Single changes in a minibinder against BolA

The binder covered a surface of BolA, a protein from Pseudomonadota, made of several strands and the helices and loops beside them. Histidines and arginines were plentiful there, mixed with nonpolar side chains.

Target sequence: MTVIDEIRDRLAVLNPLSIEIEDDSALHAGHAGAKGGGGHYRMTMVSDAFIGKNTVARHRLIYGALGELMRTRIHALAIRALTAEEANTQPTRKEL

The starting design, a helical minibinder of 65 residues: PSPAERAEERRTQAQLTREIREILAELKSKGKNTKEKRRKLEELRKAGDVPEMARLNYELFQLTQ

Structure prediction before any mutation:
């Protein structure tokens, strides 16, 4: 099971409308499994669980769900945590 | 990297800068010394080291617990 698969499984408790995850280690010719272990990821997550919550509160929900993955498998995780309304006004830039 | 990938990385860096500054302001309002963490943020921003900025963001979040 990949780290991305594990991230999706852990975050399912937050009932995501969508999760997009990129492994950025290859983009930077990086060393997945840095000295402390873990890779570099970028994620955009849309969930109603974020409604009424500021940045710190949204990150608390995500980091809590990920638990030990943040200490073992993930070295760096850049998070865009959006509500559905926010996602409609700030779409992910996947299209070229 | 493509132009789209560079734009996404710049957006991620800007987002992380904003988020880190929000957490640092919260820690400062609680009486924590944030001087070294602010210096580290500026070093990482200058280097463009987005992965380490994301790591700093997580470490600062842990301090708000």

All structures and effects on binding came from computer prediction, and none was measured. Each mutant carried one change to the binder and was compared with the parent, meaning the best design up to that point.

1. With E to L at position 22, the binder was predicted to hold the target less tightly. In the parent, this glutamate on helix 1 hydrogen bonded to target T55. Leucine cannot make that bond, which may explain the drop, although the mutant could not be placed reliably on the target. The starting design remained the parent.

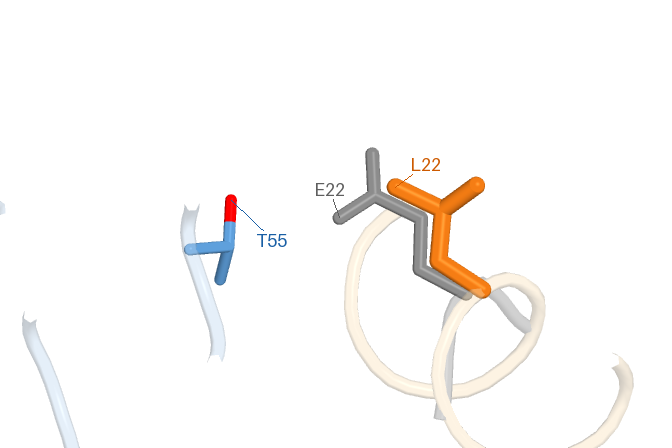
E to L at position 22, laid onto the parent's pose, with the old side chain in gray, the new one in orange and target T55 in blue. The close-ups each come from a single predicted structure, whose polar contacts are dashed; the text goes by what most predictions agree on, which may be fewer bonds.

2. Checked in silico, E to L at position 26 looked like a downgrade. The glutamate, on helix 1, only grazed target V56, and the mutant had no trustworthy docked structure. So faint a contact did not explain the loss, and the change was dropped.

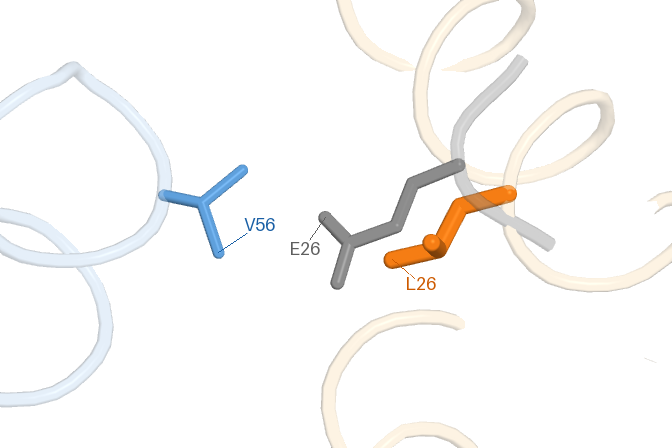
E to L at position 26, shown with target V56.

3. The affinity of the mutant with F to D at position 61 was estimated to be lower than the parent's. The phenylalanine, on helix 3, lay against target H59, R60 and Y63, while the mutant's placement was uncertain. Aspartate might seem a natural partner for an arginine, but a short, charged group probably could not replace the ring's nonpolar packing. The parent was kept.

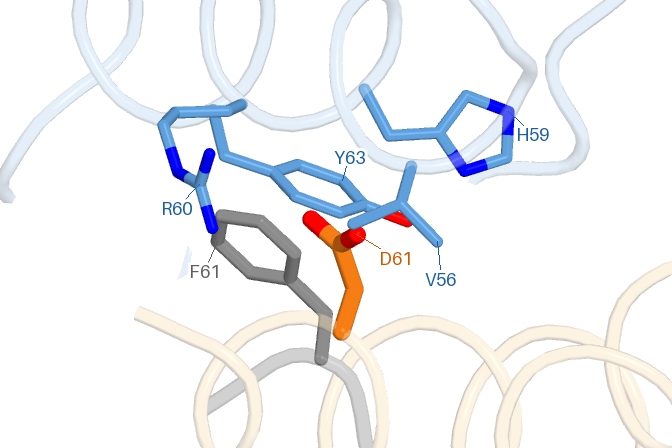
F to D at position 61, overlaid on the parent's pose, with target V56, H59, R60 and Y63.

4. With Y to G at position 58, the modelled binder appeared to bind far less tightly. The tyrosine, on helix 3, rested on target Y63 and M70, and no dependable pose emerged without it. Glycine removes the side chain and also tends to destabilize helices, so either effect could have contributed. The tyrosine stayed.

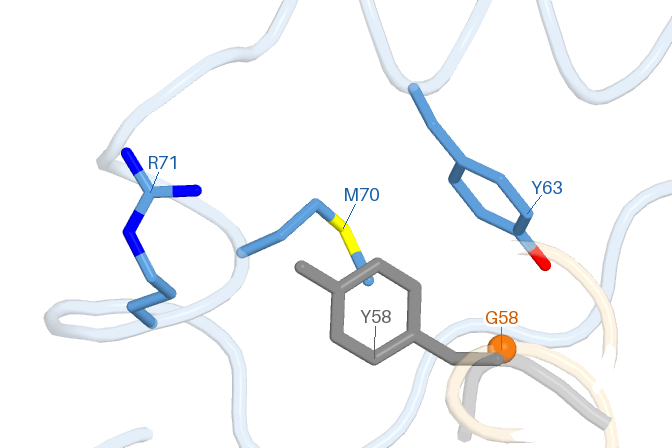
Y to G at position 58, overlaid on the parent's pose, with target Y63, M70 and R71.

5. In silico, E to Q at position 8 looked like a large upgrade. The glutamate, on helix 1, had packed against target R42 and formed a salt bridge with it, and glutamine kept only the packing. Next door, binder E9 gained packing on target L27 and H28 but came near the like-charged target D24, while binder E52 lost its hydrogen bond to target H75. Helix 1 may have seated better, though these mixed shifts did not clearly explain so large a gain. This mutant became the parent.

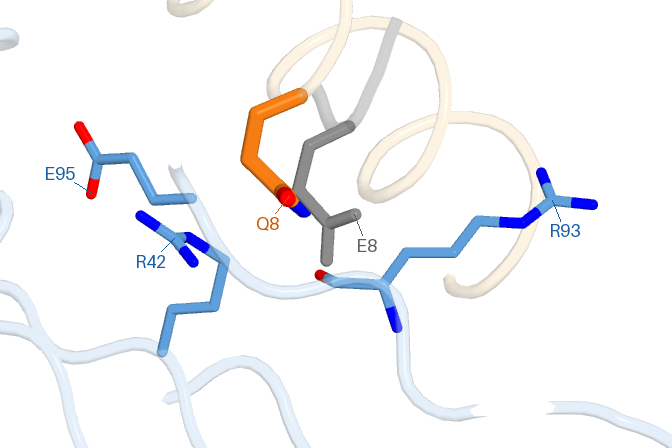
E to Q at position 8, shown with target R42, R93 and E95.

6. For Y to S at position 58, estimated affinity was far below the parent's. Serine still touched target Y63 but lost the tyrosine's contact with target M70. Binder E9 also lost its new packing, while binder E19 gained a hydrogen bond to target H59. Since serine and glycine both fared badly, the likeliest reading was that this site needed the reach and bulk of the ring. The change was discarded.

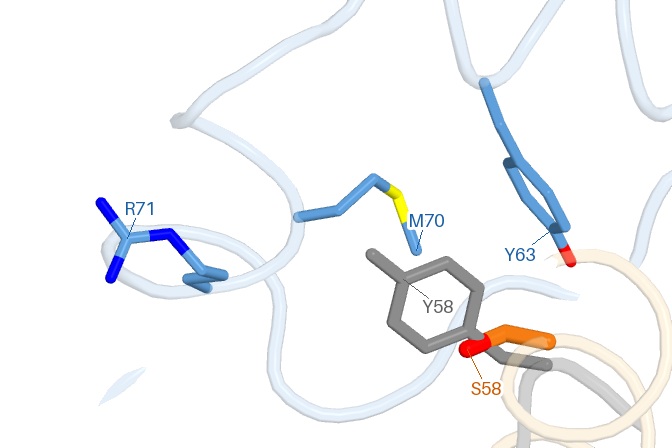
Y to S at position 58, shown with target Y63, M70 and R71.

7. With F to M at position 61, the binder was predicted to bind more tightly. Methionine kept the contacts with target H59, R60 and Y63 and added target V56. Along helix 3, hydrogen bonds formed from binder E52 to target H75 and from binder N57 to target H59. Binder R55 gained one to the backbone of target M70, giving up one to target H75 and its packing on target A76. A flexible nonpolar chain plausibly fitted here better than a rigid ring, while supplying packing that aspartate could not. The change was carried forward.

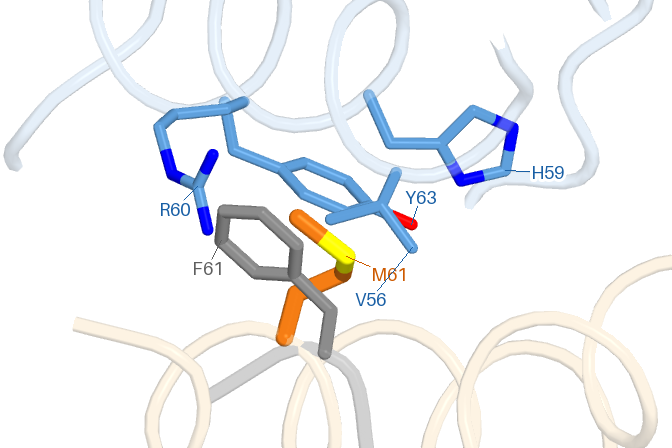
F to M at position 61, shown with target V56, H59, R60 and Y63.

8. Tested computationally, E to A at position 22 looked like a step down. The glutamate had both packed against target T55 and hydrogen bonded to it, whereas alanine made no consistent contact. Together with the leucine result, this suggested a need for a polar group able to reach the threonine. The parent kept its glutamate.

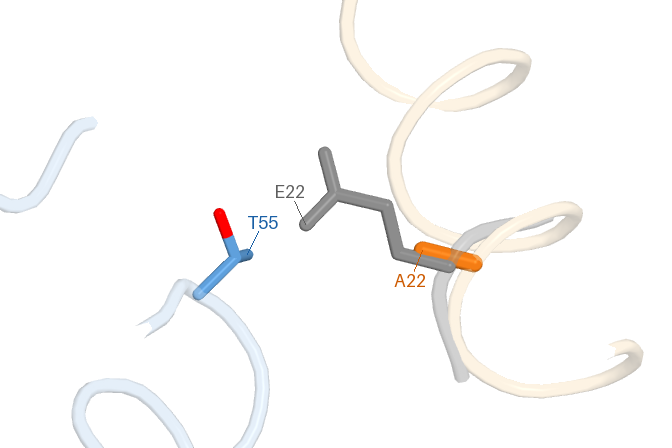
E to A at position 22, shown with target T55.

9. The computed affinity for Q to W at position 15 was close to the parent's. Like the glutamine on helix 1, tryptophan hydrogen bonded to the backbone of target I79 and leaned on target R80, and it also reached target L82. Elsewhere, gains such as a bond from binder E26 to target N54 came with losses such as that from binder R55 to target M70. The extra bulk brought no evident benefit and was not kept.

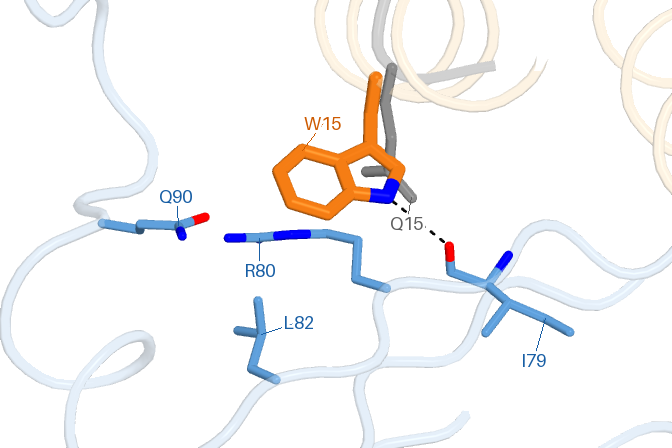
Q to W at position 15, shown with target I79, R80, L82 and Q90.

10. With R to M at position 11, the modelled binder appeared to bind about as tightly. In this parent the arginine, on helix 1, had no stable partner on the target, and methionine merely brushed target T92. Neither seemed to contribute much, and the arginine stayed.

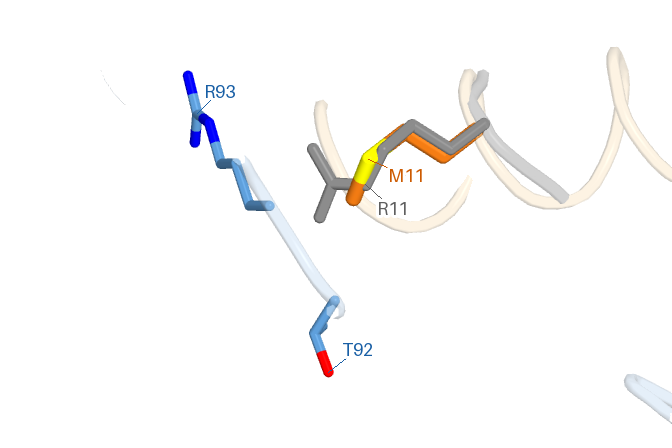
R to M at position 11, shown with target T92 and R93.

11. Checked in silico, A to S at position 54 looked like a severe downgrade. Both side chains sat on helix 3 against A76 in a target strand, and the only contact lost was between binder E5 and target L27. The contacts alone did not account for the size of the drop. One possibility was the cost of burying a hydroxyl without a partner in a snug nonpolar spot. The alanine was retained.

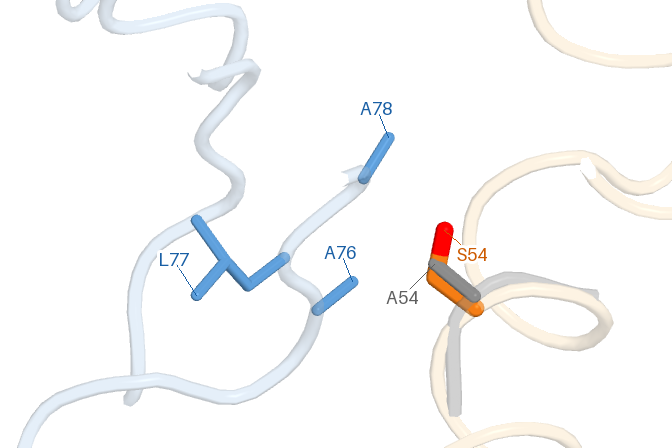
A to S at position 54, shown with target A76, L77 and A78.

12. The affinity of the mutant with E to D at position 19 was estimated to be higher than the parent's. Aspartate, on helix 1, packed against target T55 and H59 just as glutamate had, and binder E22 gained a hydrogen bond to the backbone of target T55. Shortening the side chain by one carbon may have let this stretch settle more closely at the same charge. This mutant became the parent.

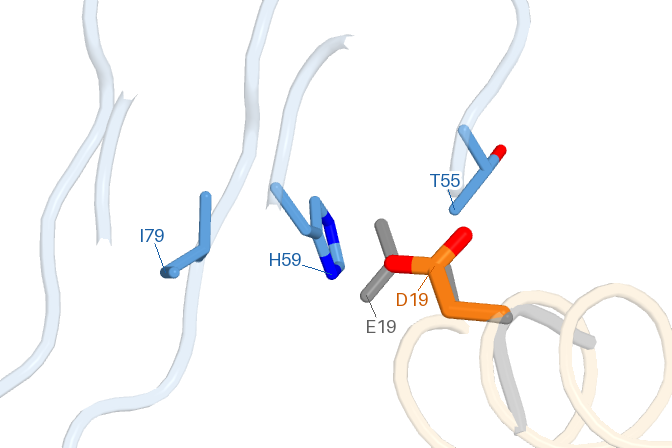
E to D at position 19, shown with target T55, H59 and I79.

13. With T to V at position 64, the binder was expected to hold on about as tightly. The threonine, at the end of helix 3, packed on target V56 and hydrogen bonded to target R60 through both side chain and backbone. Valine only skimmed those two residues. The lost bonds were apparently worth little, perhaps because water competes for them near a chain end. The parent was unchanged.

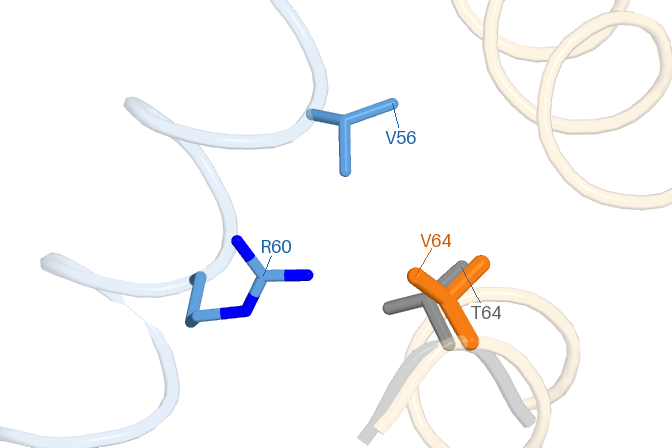
T to V at position 64, shown with target V56 and R60.

14. In silico, E to M at position 5 looked like a wash. The glutamate, early in helix 1, lay against target L27, whereas methionine found no lasting contact. That packing seemed dispensable, and offering the leucine a nonpolar neighbor gained nothing. The change was not adopted.

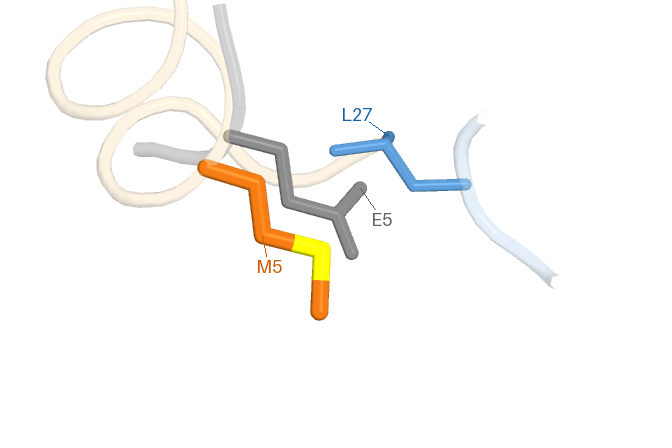
E to M at position 5, shown with target L27.

15. For E to L at position 26, now made in the updated parent, estimated affinity was about level with that parent's. Both side chains packed on target V56. Binder I23 and T64 lost their contacts with that valine, while binder A54 gained one with target L77. The same change had ranked worse in the starting design, so its effect seemed to depend on the surrounding sequence. The glutamate stayed.

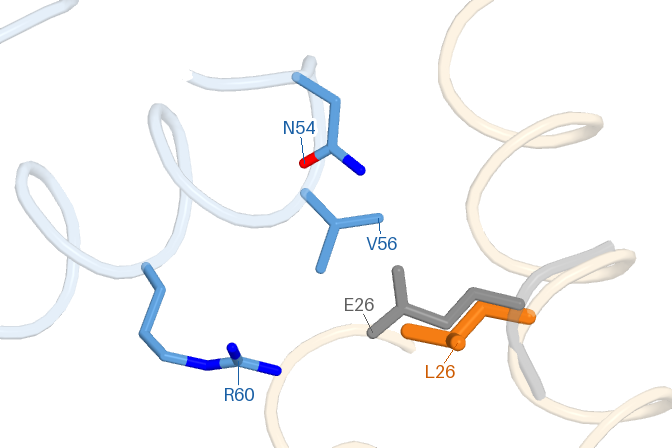
E to L at position 26, shown with target N54, V56 and R60.

16. With E to D at position 22, the binder was predicted to bind about as tightly. Aspartate lost the bond to the backbone of target T55 but kept the side-chain hydrogen bond and the packing. Binder T12 picked up a contact with target R42, and binder E26 a hydrogen bond to target N54. Unlike leucine and alanine, either acid can accept a bond from threonine, which probably explained the tolerance. The parent was retained.

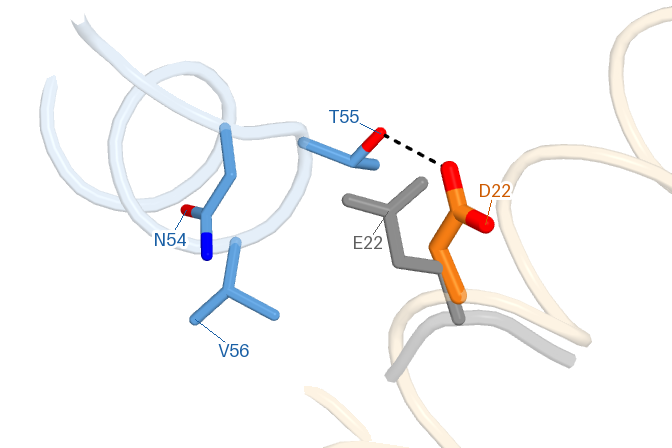
E to D at position 22, shown with target N54, T55 and V56.

The best design overall was mutant 12, which combined E to Q at position 8, E to D at position 19 and F to M at position 61. It ranked far above the start, and its interface was predicted with confidence.

Its sequence: PSPAERAQERRTQAQLTRDIREILAELKSKGKNTKEKRRKLEELRKAGDVPEMARLNYELMQLTQ

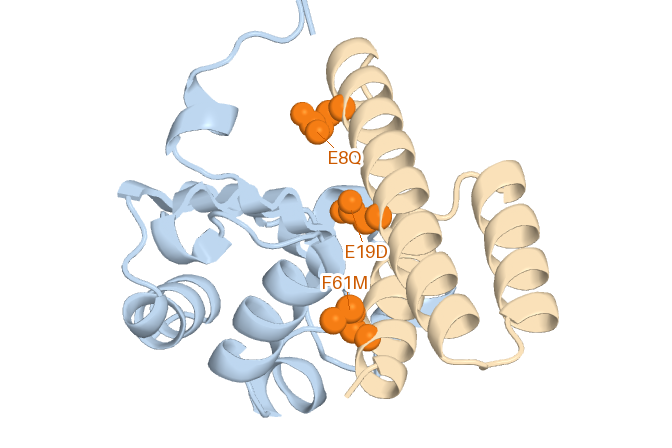
The whole final complex, with the target in pale blue, the binder in pale orange and the side chains that differ from the start as orange spheres.

On binder helix 3, the predictions favored well-fitted, largely nonpolar packing. That meant a large ring at position 58 against target Y63 and M70, alanine at 54 against target A76, and flexible methionine at 61 among target V56, H59, R60 and Y63. On helix 1, they favored neutral glutamine at 8 beside target R42, the shorter acid at 19 against target T55 and H59, and either acid at 22 to hydrogen bond with target T55. The changes tried at binder positions 5, 11, 15 and 64 made little difference, and leucine at 26 never helped.

The predictions argued against shrinking binder position 58, putting serine at 54 or aspartate at 61, and making 22 nonpolar. They also cautioned against choosing an acid simply because a target arginine lay nearby, since uncharged side chains were preferred at both binder positions 8 and 61.